Interviewer: What surface does the binder cover on this target, a DUF2511 domain-containing protein from Chryseobacterium?

The target is: MSCNSTEHKTLKFTKANYNGKWPFSVSQVEIYCSGYSQIYCKADNGKTYALNGSAKGASHNDPSISKVEEIWLDDPDWEGLKISYGDFITQGLILCENR

The starting 66-residue minibinder is: QPPSAADRRRLRRYERFFERAKKRFPDHAALFNRAVELARKDASLLAYLRGLALEFPTPDDPPVFQ

The two are predicted to dock like this:
Amino acid sequence: MSCNSTEHKTLKFTKANYNGKWPFSVSQVEIYCSGYSQIYCKADNGKTYALNGSAKGASHNDPSISKVEEIWLDDPDWEGLKISYGDFITQGLILCENR
Amino acid sequence: QPPSAADRRRLRRYERFFERAKKRFPDHAALFNRAVELARKDASLLAYLRGLALEFPTPDDPPVFQ
């Protein structure tokens, strides 16, 4: 078993408790860090999404990792924008440092 | 709202960043252009640009936008 972490630390966010605009069409995500700085989320639809560029690059050929655009919502207040999920990346990067 | 000098410096760095990001992610160029356009008019959207910079470009660009 080459991967180590049987006790992955995750950060859970839910639409019901989120302070701000919820960026996804799903109601819950669990954020985790993998590798050097790859940030992913596992959503309550059972799928895993690559959130940042490092994760998107690393998972390019991995069919088990889905594109975040599948669940990423348009911003109803700002035509042409999507609702930012950058806060989840910032929080996930803290996990990379503390793992 | 009118931008401070610090806000204008941050905006110029984001403009340069998103010019590079459009080359890597051409399918999202409209999103990047719209976000930069709005941030020129409303400095509160500088925080949005920071989030967008984390969401798209590879980590080859340092986190200079914090």

Designer: Mostly loops, including target Trp72, Trp78 and Leu81, bordered by helical residues such as Glu69 and Ile89. All structures and binding effects here are computed, not measured.

Interviewer: In the first trial, is there any binding benefit from L45F+Y48E?

Designer: None; it's a large predicted liability. In binder helix 3, Leu45 rests against target Trp78, while Tyr48 lies along target Leu81, Lys82 and Ser84, hydrogen-bonding to the Lys82 backbone. The variant has no reliable pose; glutamate probably cannot replace that aromatic surface.

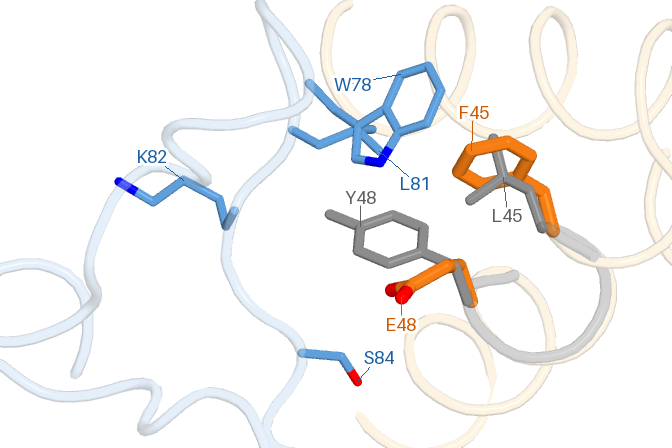
L45F+Y48E near target Trp78, Leu81 and Lys82, with old side chains gray, new ones orange and target residues blue. The close-ups each come from a single predicted structure, whose polar contacts are dashed; the discussion ignores those that don't recur across predictions.

Interviewer: How does E55K+P59T bind compared with the baseline, our best design so far?

Designer: More weakly, by prediction. Glu55, in binder helix 3, hydrogen-bonds to target Ser84 and the Tyr85 and Gly86 backbone. Lysine's side chain cannot accept hydrogen bonds, and a new backbone bond to target Gly53 apparently doesn't compensate. Binder loop position 59 makes no lasting contact either way.

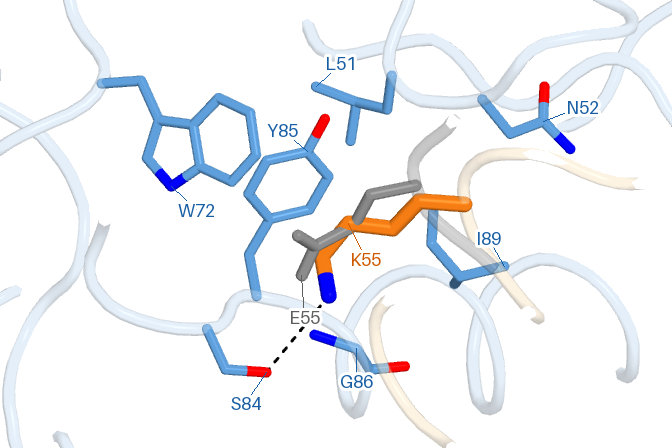
E55K near target Ser84, Tyr85 and Gly86.

Interviewer: What's the binding verdict on L45Y+Y48F?

Designer: Unfavorable: much weaker predicted binding, without a dependable pose. Phenylalanine lacks binder Tyr48's hydroxyl, and tyrosine adds bulk beside target Trp78. Either could be responsible.

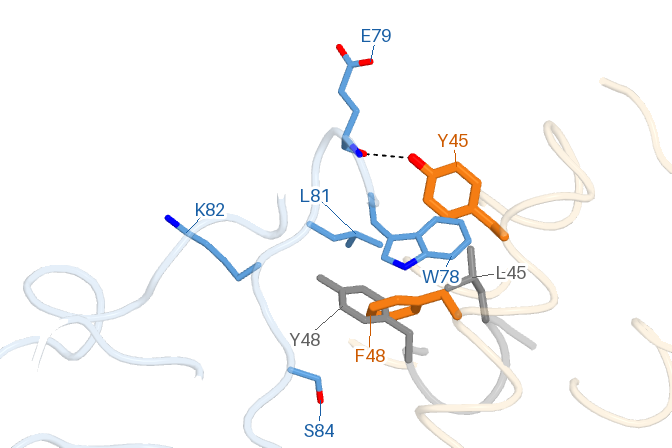
L45Y+Y48F near target Trp78, Leu81 and Lys82.

Interviewer: Any benefit from R34K+L45I?

Designer: No, a predicted liability. Arg34, in binder helix 2, hydrogen-bonds to the target's Glu79 backbone. The shorter lysine still touches target Gly80 and Leu81 but loses that bond, a plausible cause, since isoleucine preserves the contact with target Trp78.

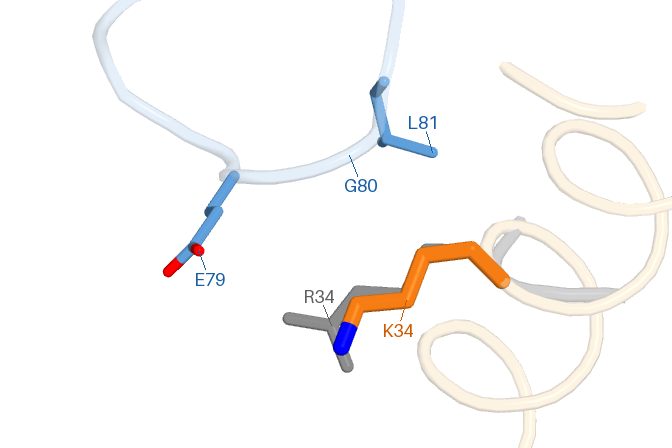
R34K near target Glu79, Gly80 and Leu81.

Interviewer: Describe how L45E+E55D compares with the baseline.

Designer: It's predicted to bind far more weakly, and its placement is uncertain. Glutamate puts charge where leucine met target Trp78, and aspartate may be too short for binder Glu55's hydrogen bonds.

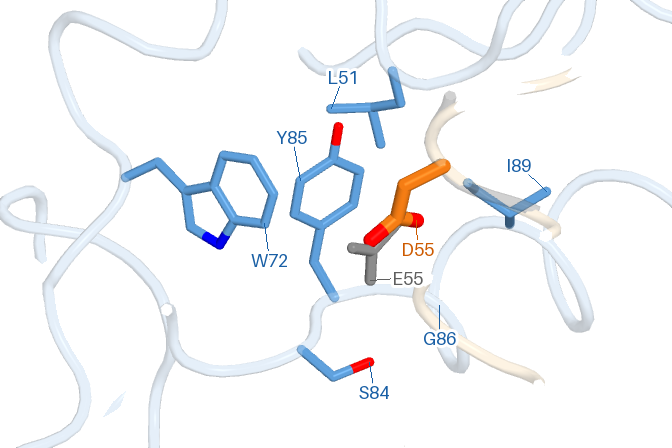
E55D laid onto the earlier pose, near target Ser84, Tyr85 and Gly86.

Interviewer: Your verdict on L38F+E55Y?

Designer: Unfavorable: weaker modelled binding. Binder position 38, in helix 2, still meets target Trp78 and Leu81. Tyr55 hydrogen-bonds to target Lys56 and Glu69 but gives up glutamate's bonds, suggesting that new contacts need not repay lost ones.

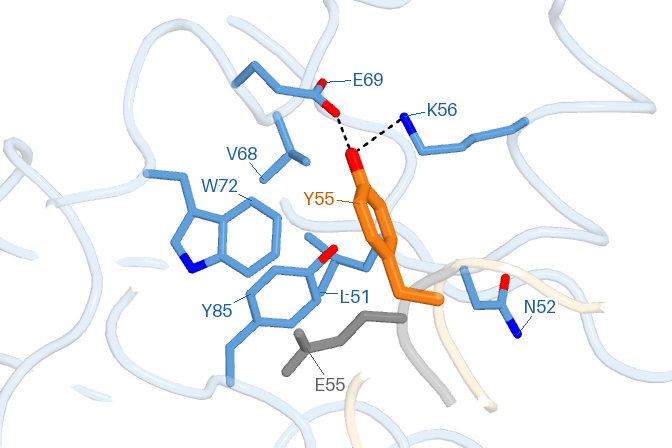
E55Y near target Lys56, Glu69 and Trp72.

Interviewer: Does T58S+P59K bring any benefit?

Designer: Yes, a predicted benefit, and it becomes the baseline. Neither binder loop position holds a steady target contact before or after, so the contacts don't explain the gain.

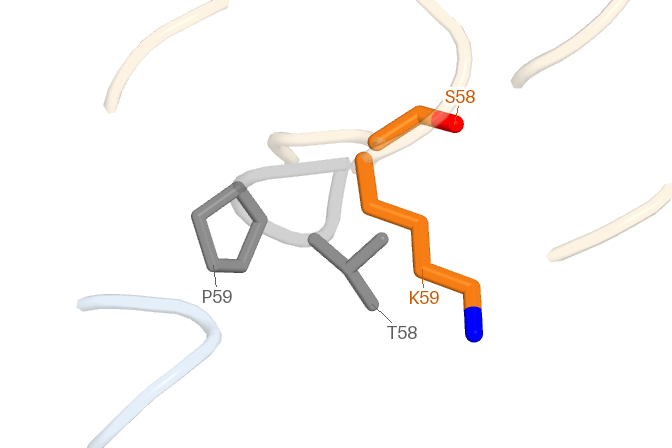
T58S+P59K, with the old binder laid onto the new pose and no target residue close enough to draw.

Interviewer: How does H28N+L45M bind against that baseline?

Designer: More weakly, in the prediction. Asparagine keeps the hydrogen bond from binder loop residue His28 to target Glu69 but loses the ring's packing. Methionine leaves target Trp78 and only grazes Leu81. Both losses may matter.

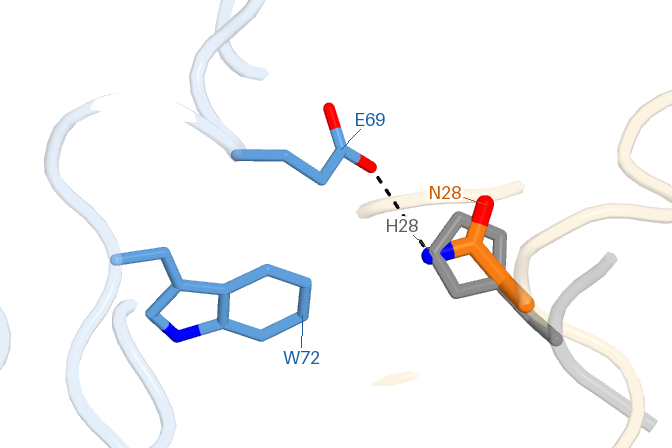
H28N near target Glu69 and Trp72.

Interviewer: What's the verdict on H28E+F56Y?

Designer: Strongly unfavorable for predicted binding. Binder Glu28 replaces a hydrogen bond to target Glu69 with a nearby like charge, probably repelling it. Tyr56, in binder helix 3, stays against target Trp72 and bonds to Glu69, while binder Glu55 loses a backbone bond to target Lys56.

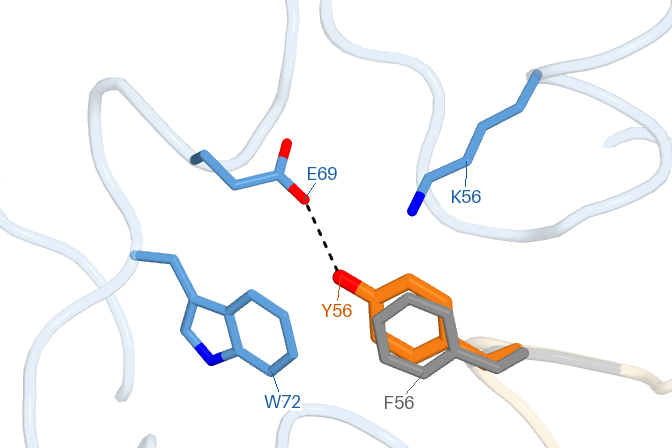
F56Y near target Lys56, Glu69 and Trp72.

Interviewer: Any gain from R34Y+L52M?

Designer: None; the computed loss is large, with no trustworthy pose. Tyrosine may not reproduce arginine's bond to the target's Glu79 backbone. Binder Leu52, in helix 3, only brushes target Trp72, but its replacement could contribute.

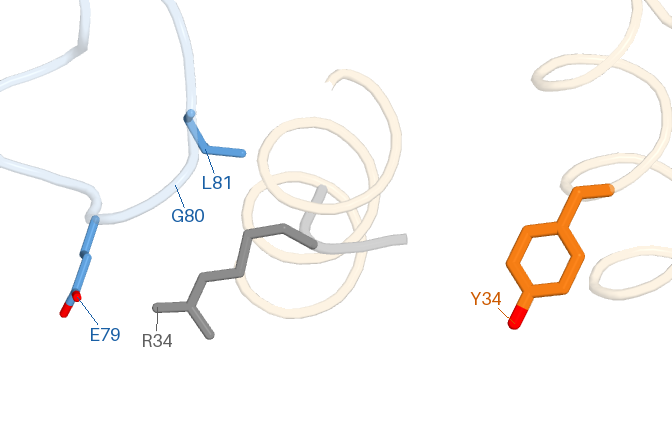
R34Y laid onto the earlier pose, near target Glu79, Gly80 and Leu81.

Interviewer: How does L31M+L38M compare?

Designer: It's expected to bind far more weakly. In binder helix 2, Met31 keeps target Leu81 and Lys82 but loses Trp72, while Met38 keeps leucine's partners. Binder Glu55 also stops packing against target Gly86. Branched leucine may fit this surface better than flexible methionine.

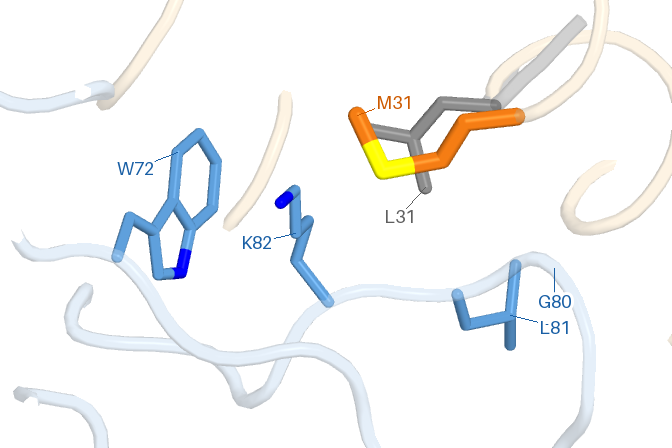
L31M near target Trp72, Leu81 and Lys82.

Interviewer: And the verdict on Y48V+L52A?

Designer: Unfavorable: far weaker predicted binding, and no settled pose. Both side chains shrink, presumably sacrificing tyrosine's packing and hydrogen bond around target Lys82, plus leucine's light touch on target Trp72.

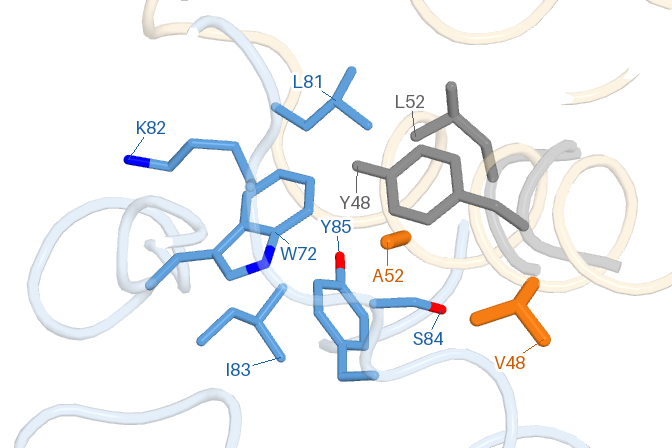
Y48V+L52A laid onto the earlier pose, near target Trp72, Leu81 and Lys82.

Interviewer: Is there a benefit from H28K+A29E?

Designer: Yes, a predicted one, and both changes carry forward. Binder Lys28 turns histidine's hydrogen bond with target Glu69 into a salt bridge. That likely helps, even with binder Asp27 now near the same negative charge. Glu29, in binder helix 2, has no persistent contact, like the alanine before it, but neither change is tested alone.

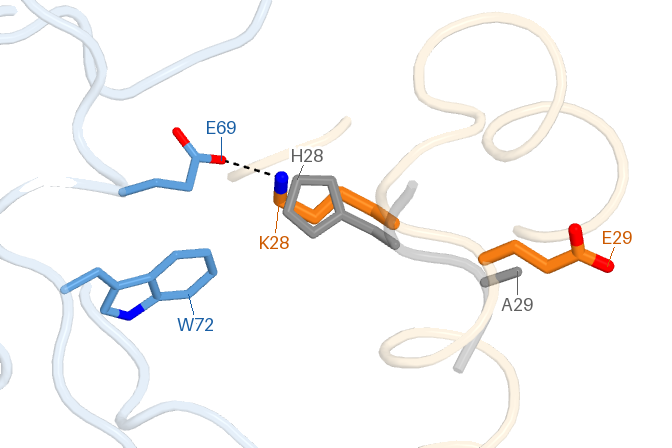
H28K+A29E near target Glu69 and Trp72.

Interviewer: Describe Y48E+E55Q relative to the new baseline.

Designer: Its modelled binding is much weaker, with no reliable placement. The binder gives up the ring lying along target Leu81 and Lys82, and neutral glutamine may suit the target's Tyr85 and Gly86 backbone less than a carboxylate does.

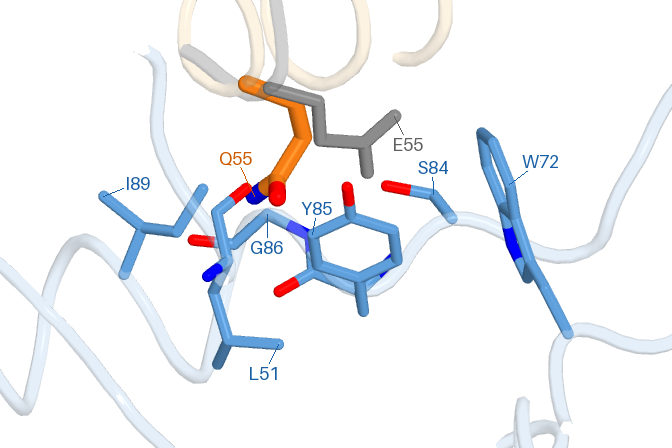
E55Q laid onto the earlier pose, near target Ser84, Tyr85 and Gly86.

Interviewer: What's the binding verdict on L38N+F56L?

Designer: Very unfavorable by prediction, and the pose is unresolved. Polar asparagine probably suits target Trp78 and Leu81 poorly, while leucine removes the aromatic ring facing target Trp72.

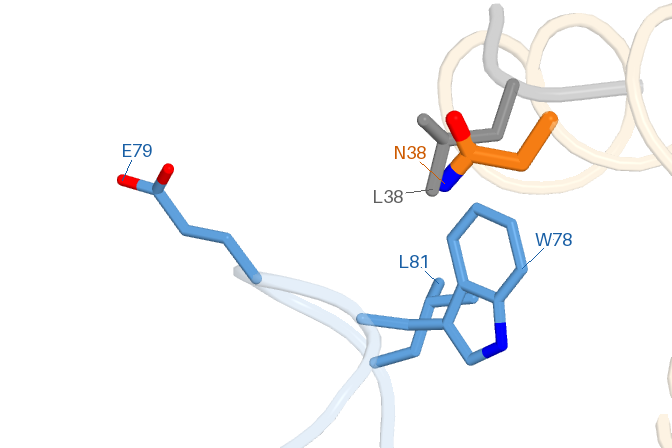
L38N near target Trp78 and Leu81.

Interviewer: Any benefit from E55V+F56W?

Designer: None; it's a major predicted liability. Valine touches target Trp72 and Tyr85 and makes a backbone bond to Gly53, but cannot supply glutamate's side-chain bonds. Binder Trp56 still meets target Trp72, while binder Leu31 loses it, possibly through crowding.

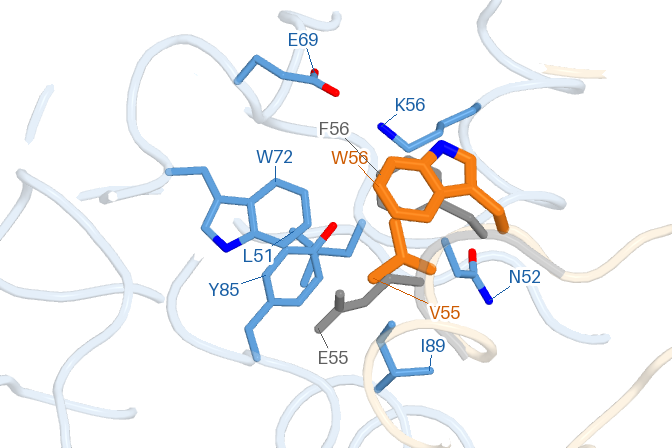
E55V+F56W near target Trp72 and Tyr85.

Interviewer: How does R50Y+P57Q bind compared with the baseline?

Designer: More tightly, by prediction, so it becomes the baseline. In the binder's loop, Pro57 simply rests against target Gly53; Gln57 forms backbone-to-backbone bonds with target Gly53 and Ser54. Replacing proline frees a backbone NH, which may allow this pairing. Binder Phe25 and Phe56 also gain contact with target Lys56, though binder Glu55 loses target Ile89. Tyr50, in binder helix 3, skims target Thr90 where arginine had no steady partner, so the credit can't be divided.

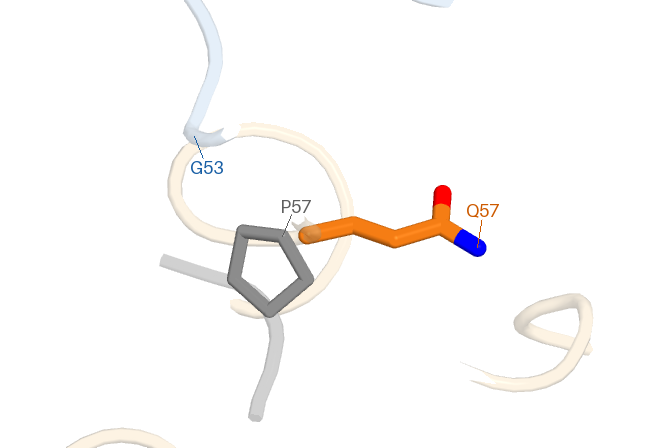
P57Q near target Gly53.

Interviewer: Your verdict on F25Q+R34K?

Designer: Unfavorable: much weaker computed binding, without a credible pose. Glutamine removes the binder loop's ring from target Lys56, and lysine may again forfeit the bond to the target's Glu79 backbone.

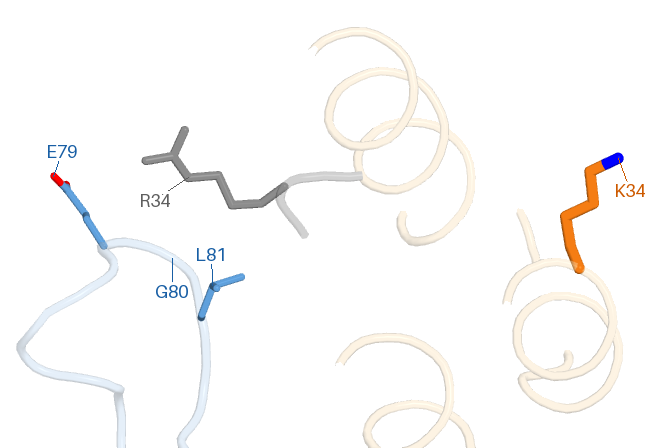
R34K laid onto the earlier pose, near target Glu79, Gly80 and Leu81.

Interviewer: Which design comes out best overall?

Designer: The one carrying H28K+A29E+R50Y+P57Q+T58S+P59K. It has a confidently modelled interface and is predicted to bind far better than the start.

Its sequence is: QPPSAADRRRLRRYERFFERAKKRFPDKEALFNRAVELARKDASLLAYLYGLALEFQSKDDPPVFQ

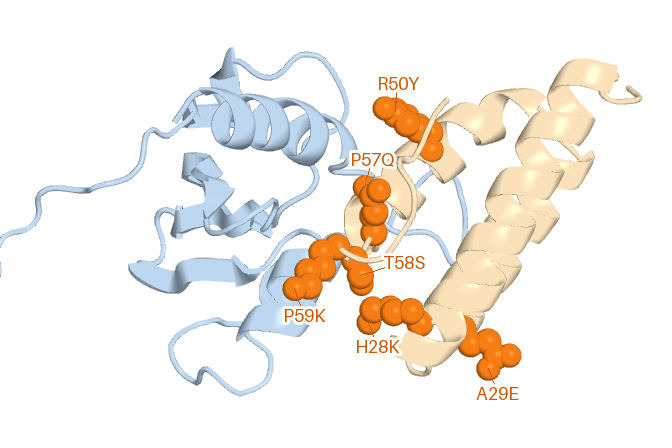
The whole final complex, target pale blue and binder pale orange, with side chains that differ from the start as orange spheres.

Interviewer: So what does this target want from a binder?

Designer: The predictions favor leucines at binder positions 31, 38 and 45 over the target's Trp72, Trp78 and Leu81, with binder Phe56 against target Trp72 and Phe25 against target Lys56. They also favor hydrogen bonds to the target's backbone: binder Arg34 to Glu79, Tyr48 to Lys82, and Glu55 to Tyr85 and Gly86. The preferred design adds a positive side chain at 28, facing target Glu69, and a binder loop without proline at 57 and 59 that bonds along target Gly53 and Ser54.

Because the changes come in pairs, single-position preferences remain inferences. Still, the predictions argue against acid at binder position 28, polar groups at 38 or 45, and replacing Arg34, Tyr48 or Glu55, even with close chemical relatives.